Q: The target is protein translation factor SUI1 homolog from Mesangiospermae: MSDLDIQIPTAFDPFSEANAGDSGAAAGSKDYVHVRIQQRNGRKSLTTVQGLKKEFSYNKILKDLKKEFCCNGTVVQDPELGQVIQLQGDQRKNVSNFLVQAGIVKKEHIKIHGF

The starting antibody Fv, numbered sequentially along each chain, is: VH: EVQLQQSGAELVKPGASVKLSCTASGFSRRIKLVHWVKQRPEQGLEWIGRIIVLLDITKYDPKFQGKATITADTSSNTAYLQLSSLTSEDTAVYYCARLLDEDYWGQGTTLTVSS VL: DIVLTQSQKFMSTSVGDRVSVTCKASQNVGSYLAWYQQKPGQSPKALIYSASSRQSGVPDRFTGSGSGTDFTLTISNVQSEDLAEYFCQQSYSDVYTFGGGTKLEIK

This is the structural model for those sequences.
Amino acid sequence: MSDLDIQIPTAFDPFSEANAGDSGAAAGSKDYVHVRIQQRNGRKSLTTVQGLKKEFSYNKILKDLKKEFCCNGTVVQDPELGQVIQLQGDQRKNVSNFLVQAGIVKKEHIKIHGF
Amino acid sequence: EVQLQQSGAELVKPGASVKLSCTASGFSRRIKLVHWVKQRPEQGLEWIGRIIVLLDITKYDPKFQGKATITADTSSNTAYLQLSSLTSEDTAVYYCARLLDEDYWGQGTTLTVSS
Amino acid sequence: DIVLTQSQKFMSTSVGDRVSVTCKASQNVGSYLAWYQQKPGQSPKALIYSASSRQSGVPDRFTGSGSGTDFTLTISNVQSEDLAEYFCQQSYSDVYTFGGGTKLEIK
Repeated sequence: MSDLDIQIPTAFDPFSEANAGDSGAAAGSKDYVHVRIQQRNGRKSLTTVQGLKKEFSYNKILKDLKKEFCCNGTVVQDPELGQVIQLQGDQRKNVSNFLVQAGIVKKEHIKIHGF
Repeated sequence: EVQLQQSGAELVKPGASVKLSCTASGFSRRIKLVHWVKQRPEQGLEWIGRIIVLLDITKYDPKFQGKATITADTSSNTAYLQLSSLTSEDTAVYYCARLLDEDYWGQGTTLTVSS
Repeated sequence: DIVLTQSQKFMSTSVGDRVSVTCKASQNVGSYLAWYQQKPGQSPKALIYSASSRQSGVPDRFTGSGSGTDFTLTISNVQSEDLAEYFCQQSYSDVYTFGGGTKLEIK
């Protein structure tokens, strides 16, 4: 009722139109992985990856990402978001493709922001 | 082109174990995700399970829990399917594959369990 | 496990016809459904993923439709090389399942 199925068809964060199958407020399929770009003042941008399953080894994933893309990166702990992978540069396409190809995230459960 | 090369046909006795292999070659040289599929003429295709190679995380259809063990060796770029306590029900063609939009299948390995 | 039912086990048609292969899921799988073709003596090959997206190199005469529980693979202008078995497959669950298959005979 007041928890509306409002779909926001923008490049904003939480666009969830992919839930079109059952419009009866099926909330259980909202575990998205978010891939964002963060501009820094006078510095190269960062790509952030948020929402990977907690049981996954973020350090193993990061190690392979750094090797695959030849970039710097780190895992940071965010008070609200949990562990977040940060990669130097705009790696949004590269990391999204890697995570899907590795079976770490389903293609339909990854959202790329800022495109 | 990517190819999944599977080991040759096997003829084994009931009660034994067998280990089938699947080696990736071609431009995408690192295996990342491998599915195993069983096919019997009257039973169609049955998904056995898959491995997320980087994380060494497996998932199986409950029907194959205790029967099948999926492993991978990144140094040889090879995934394995081990089948234990073989019976005539295990006589089938076994495929390794990438499924969905990446769609690569091995040529299949015929396993015959006969006394 | 999510059961996928292909009620038509065998179908016979002629070149140039339009045929539809159906698949029913035991629960809502959204659009997480693929269609595979297996020609005699060959490994399976994906035709459709995400219910309606055509795999690269697949002719336009293959069309996937449906969502939720009811899905259809439509083959328009059937050709002799379409002699094959067709399987649906869901990827909604972490445990994938295939339909029982539909064998299509031509001529």

A: Every structure and binding outcome here is a prediction drawn from a modeled interface, not a measurement.

Q: What does the first step, heavy-chain L54H/R98E, do?

A: It is predicted to weaken binding greatly. In the starting design, heavy-chain L54 rests against target I61, D64 and F98, while heavy-chain R98 hydrogen-bonds to the backbone of target Q101. The variant cannot be placed reliably, so its contacts are unknown and neither change can be singled out. The starting design remains the reference.

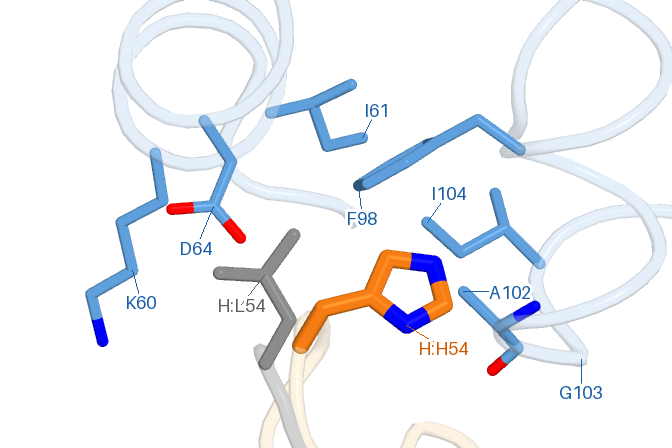
Heavy-chain L54H is overlaid on the earlier design's pose, with the old side chain gray, the new one orange, and target residues including I61, D64 and F98 blue. These views use one predicted model apiece and draw its polar contacts as dashes; a bond that most other predictions lack is treated as absent in the text.

Q: What about light-chain S50R/Q55H/S91D?

A: Predicted affinity is higher, and this becomes the reference. Light-chain R50 replaces serine's hydrogen bond to target E108 with a salt bridge. Light-chain D91 keeps a backbone hydrogen bond to target K106 and adds a salt bridge to it, despite lying near the negative E108. Light-chain position 55 has no stable contact either way. Charge pairing plausibly explains the gain, though the changes arrive together.

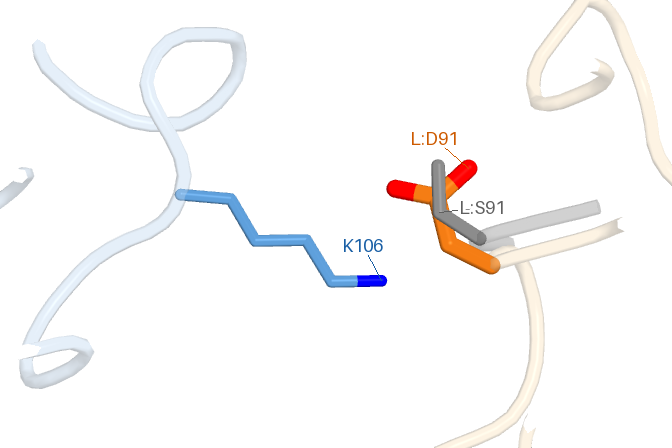
Light-chain S91D is shown beside target K106.

Q: How does heavy-chain L55F fare with light-chain D91G?

A: The calculation disfavors the pair. Heavy-chain F55, in CDR-H2, keeps leucine's contacts with target F56, K60, I61 and I104 and adds S57, but neighboring heavy-chain L54 loses target D64 and F98. Light-chain G91 gives up the salt bridge to target K106. Either crowding by the ring or the missing charge could be responsible.

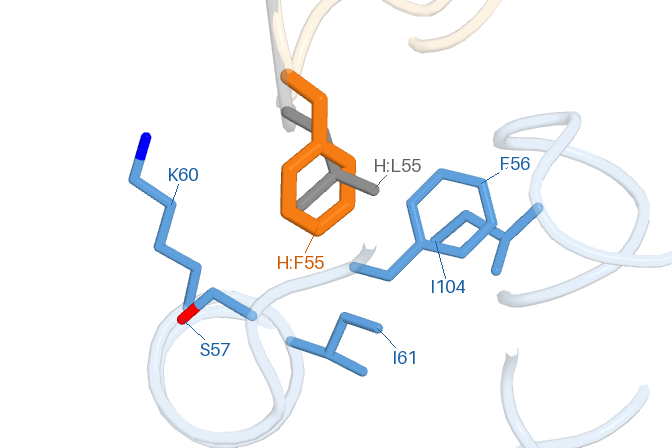
Heavy-chain L55F appears among target F56, S57, K60, I61 and I104.

Q: And heavy-chain I52A/L54F?

A: This is predicted to destabilize the complex severely. In the reference, these CDR-H2 residues cover adjacent spots: heavy-chain I52 meets target G103, and heavy-chain L54 meets target K60, I61, D64 and F98. Shrinking one while enlarging the other may spoil the fit, but there is no dependable pose to show it.

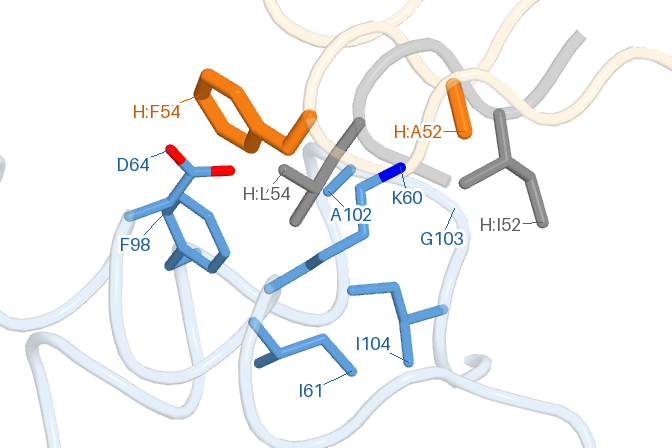
Heavy-chain I52A/L54F is drawn with target I61, D64, F98 and G103.

Q: What happens with heavy-chain I52L/L54F?

A: Predicted affinity is lower than the reference's. Heavy-chain L52 keeps target G103 and reaches F56. Heavy-chain F54 retains target D64 and F98 but loses K60 and I61, and heavy-chain L33 loses target G103. The ring may fit poorly against these helices. Since only position 52 differs from the previous step, the milder loss suggests that leucine serves better there than alanine, at least alongside the ring.

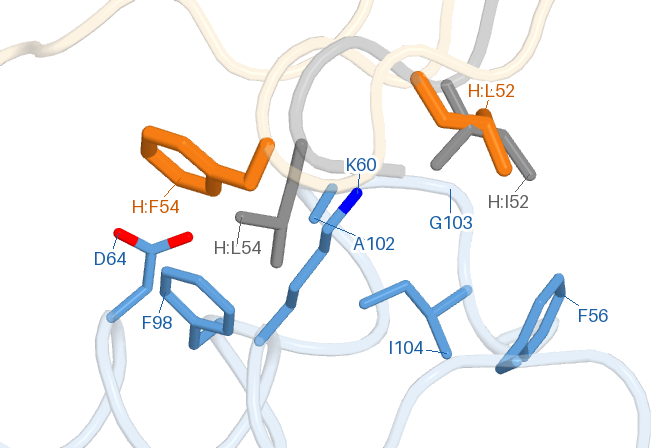
Heavy-chain I52L/L54F is shown near target F56, D64, F98 and G103.

Q: What does light-chain D91L do by itself?

A: It is predicted to weaken binding. The backbone hydrogen bond from this CDR-L3 position to target K106 survives, but leucine cannot form the salt bridge. Light-chain Y32 also loses its hydrogen bond to target H109, while light-chain Y92 gains a backbone one to target K106. This single change supports keeping aspartate, probably for its charge.

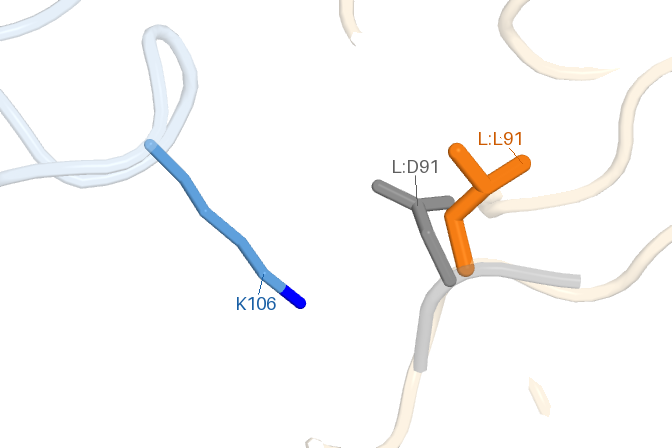
Light-chain D91L appears next to target K106.

Q: How about light-chain Y49Q/Y92K?

A: The calculation favors it, and both changes enter the reference. Light-chain Y92 only grazes target K106, whereas the lysine replacing it lies against target A25. Light-chain position 49, in the framework, makes no lasting contact before or after. Elsewhere, heavy-chain R30 comes near the similarly charged target K67. These contacts do not clearly explain the gain.

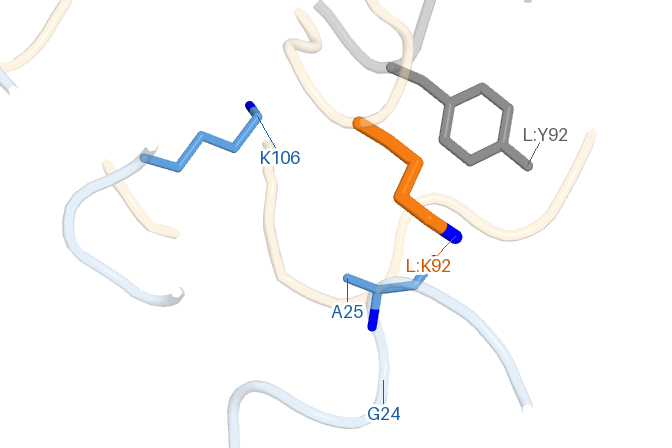
Light-chain Y92K is drawn with target G24, A25 and K106.

Q: What follows from heavy-chain K32Y?

A: It is predicted to destabilize the complex. This CDR-H1 lysine forms a salt bridge with target E68 and lies along target F98, Q101 and A102. Tyrosine keeps only F98 and A102, and heavy-chain L33 and L54 also lose some packing. Lysine probably suits the site because it combines a flexible hydrocarbon stem with a positive tip.

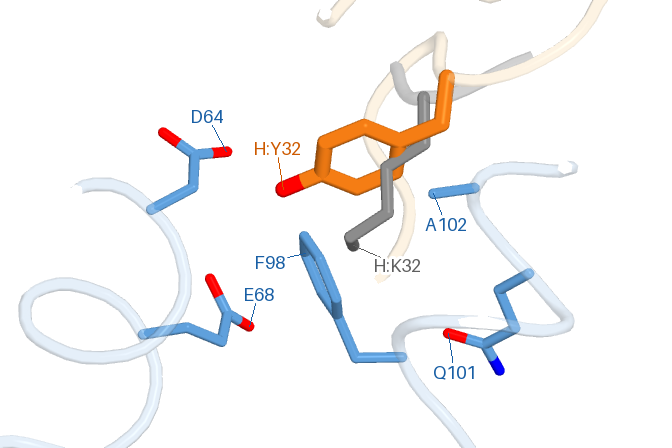
Heavy-chain K32Y is shown among target D64, E68, F98, Q101 and A102.

Q: And light-chain R50S/D94E?

A: Predicted affinity is essentially unchanged, so the reference stands. Light-chain position 50 trades its salt bridge and packing with target E108 for a hydrogen bond. Light-chain E94, longer than the aspartate that had no regular partner, forms a salt bridge with target K53. The loss and gain may cancel, or both may matter little.

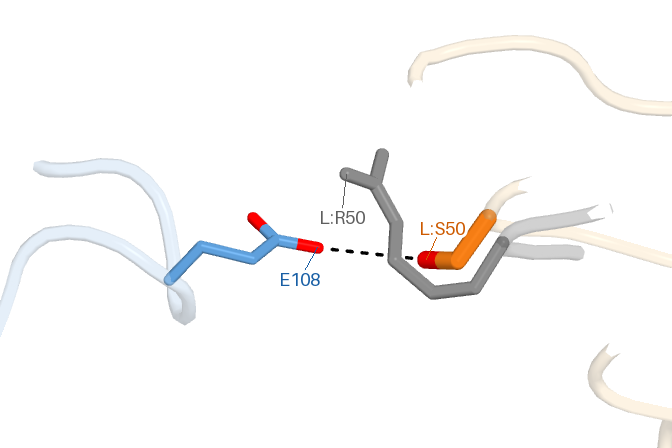
Light-chain R50S appears beside target E108.

Q: What is the effect of light-chain K92M?

A: The calculation has no real preference, and lysine stays. Methionine exchanges the contact with target A25 for a glancing one with target K106, and heavy-chain R30 no longer sits close to target K67. Neither the positive charge at light-chain position 92 nor its contact with target A25 therefore seems essential.

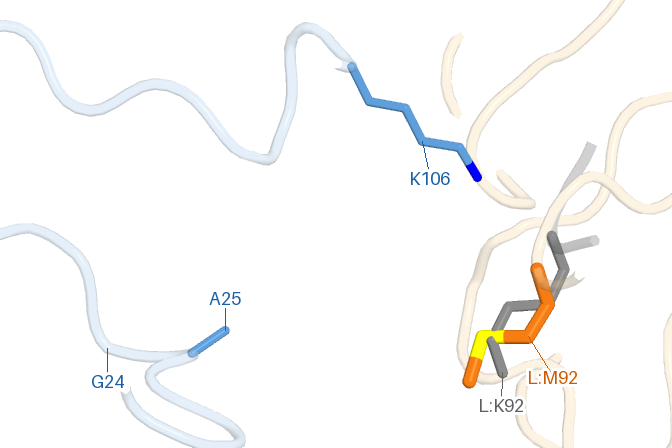
Light-chain K92M is shown with target G24, A25 and K106.

Q: How does heavy-chain E102R do with light-chain Y32V?

A: Together they are predicted to weaken binding. Heavy-chain E102, in CDR-H3, touches and hydrogen-bonds to target Q101, while arginine finds no consistent partner. Light-chain Y32, in CDR-L1, leans on target E108 and hydrogen-bonds to H109, while the shorter valine merely brushes E108. The salt bridge from light-chain D91 to target K106 also disappears. Lost polar contacts on either chain could account for the decline.

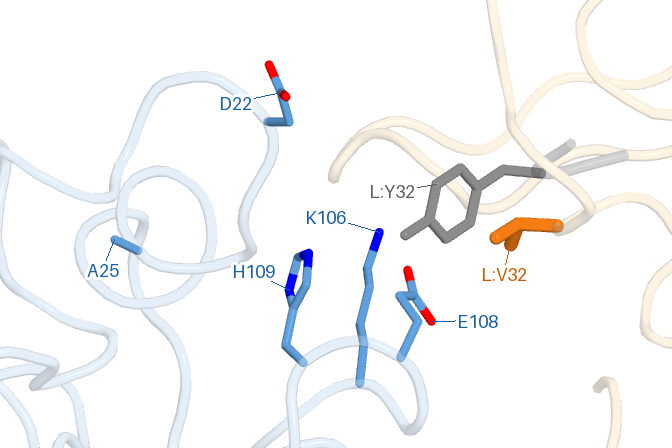
Light-chain Y32V is drawn near target K106, E108 and H109.

Q: What about heavy-chain L54T?

A: It is predicted to stabilize the complex and becomes the reference. Threonine gives up target K60 and F98, keeps I61 and D64, and adds contact with I104 and a hydrogen bond to D64. Heavy-chain L55 also reaches target S57. A small side chain offering both a methyl and a hydroxyl seems well matched to this boundary between hydrophobic residues and an acid.

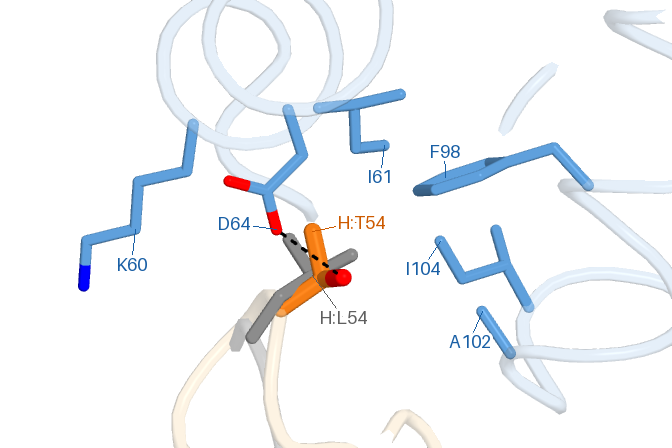
Heavy-chain L54T appears among target K60, I61, D64, F98 and I104.

Q: What comes of heavy-chain L55V with light-chain R50K/D94N?

A: Predicted affinity is much lower. Heavy-chain V55 holds target F56 and I61 but loses S57 and I104. Light-chain K50, though still positive, does not keep arginine's salt bridge to target E108, and light-chain N94 only skims target K53. New contacts elsewhere, including heavy-chain I52 with target F56, do not compensate. Shorter reach at the first two sites is a plausible cause, but no change is isolated.

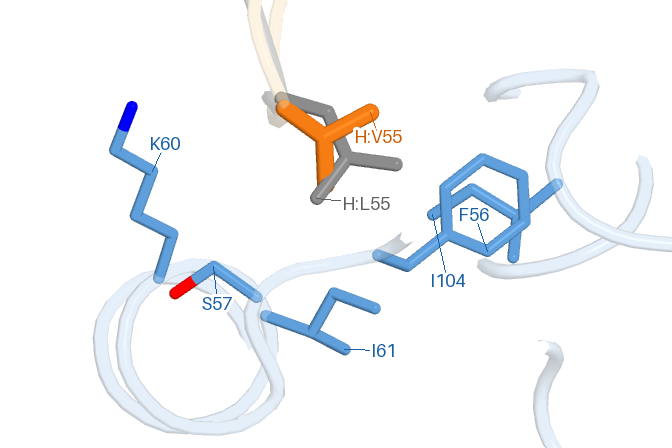
Heavy-chain L55V is shown with target F56, S57, I61 and I104.

Q: And heavy-chain L55K alone?

A: The calculation strongly disfavors it. Leucine nestles against target F56, S57, I61 and I104, a largely hydrophobic patch. The lysine variant yields no trustworthy bound arrangement, so the explanation is an inference: burying a positive charge there, near target K60, is probably costly.

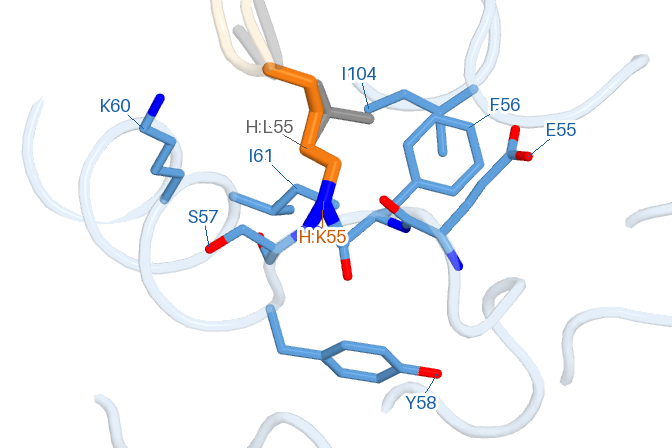
Heavy-chain L55K is drawn among target F56, K60, I61 and I104.

Q: What does heavy-chain I52Y/T54D do?

A: It is predicted to weaken binding sharply, leaving the reference in place. There, heavy-chain I52 sits against target G103 and heavy-chain T54 hydrogen-bonds to target D64. Tyrosine may be too bulky for the first spot, and aspartate may repel the acid at the second. The variant's placement is too uncertain to confirm either idea.

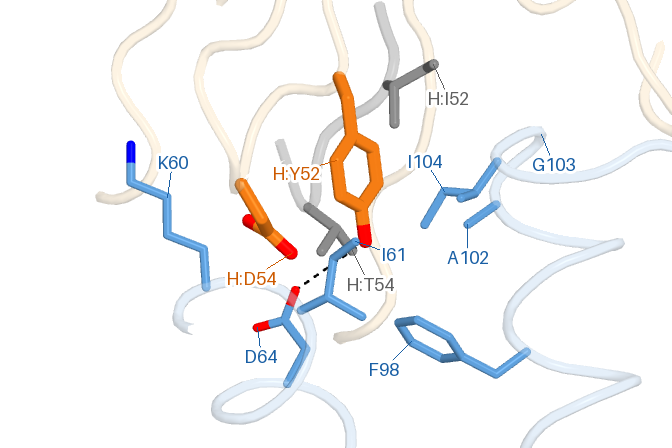
Heavy-chain I52Y/T54D appears with target I61, D64, G103 and I104.

Q: Which design comes out best overall?

A: It is the one carrying heavy-chain L54T and light-chain Y49Q/S50R/Q55H/S91D/Y92K, with a confidently modeled interface and much higher predicted affinity than the start. Its sequence is: VH: EVQLQQSGAELVKPGASVKLSCTASGFSRRIKLVHWVKQRPEQGLEWIGRIIVTLDITKYDPKFQGKATITADTSSNTAYLQLSSLTSEDTAVYYCARLLDEDYWGQGTTLTVSS VL: DIVLTQSQKFMSTSVGDRVSVTCKASQNVGSYLAWYQQKPGQSPKALIQRASSRHSGVPDRFTGSGSGTDFTLTISNVQSEDLAEYFCQQDKSDVYTFGGGTKLEIK

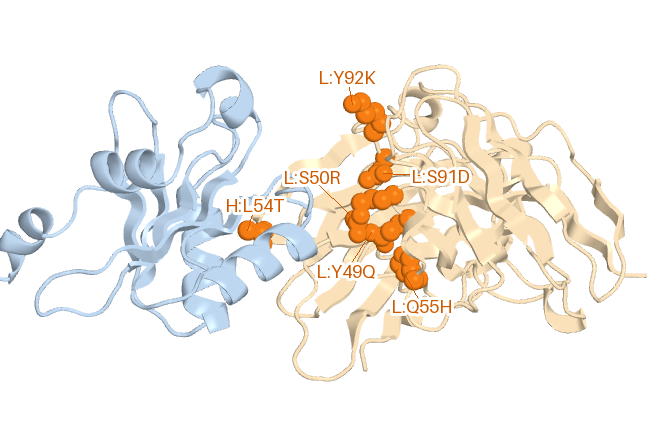
The whole final complex shows the target in pale blue and the binder in pale orange, with side chains that differ from the start as orange spheres.

Q: What does this target want from a binder?

A: Around target F56, I61, G103 and I104, the predictions favor medium-sized aliphatic side chains, supplied by heavy-chain I52, L55 and the unvaried I57. At the patch's edge, they favor heavy-chain T54 as a small hydrogen-bonding partner for target D64, and heavy-chain K32 as a positive partner for target E68.

Along the target's K106 to H109 loop, they favor complementary polar groups, most clearly light-chain D91 facing target K106. Light-chain R50 pairs with target E108, light-chain Y32 with target H109 and, nearby, heavy-chain E102 with target Q101, though support for these comes only from combined changes. Light-chain position 92 accepts lysine or methionine.

The predictions argue against lysine at heavy-chain position 55 and against removing the charge from heavy-chain K32 or light-chain D91. Every variant with a ring at heavy-chain position 52, 54 or 55, or an acid at 54, is also disfavored, although each carries another change that may share the blame.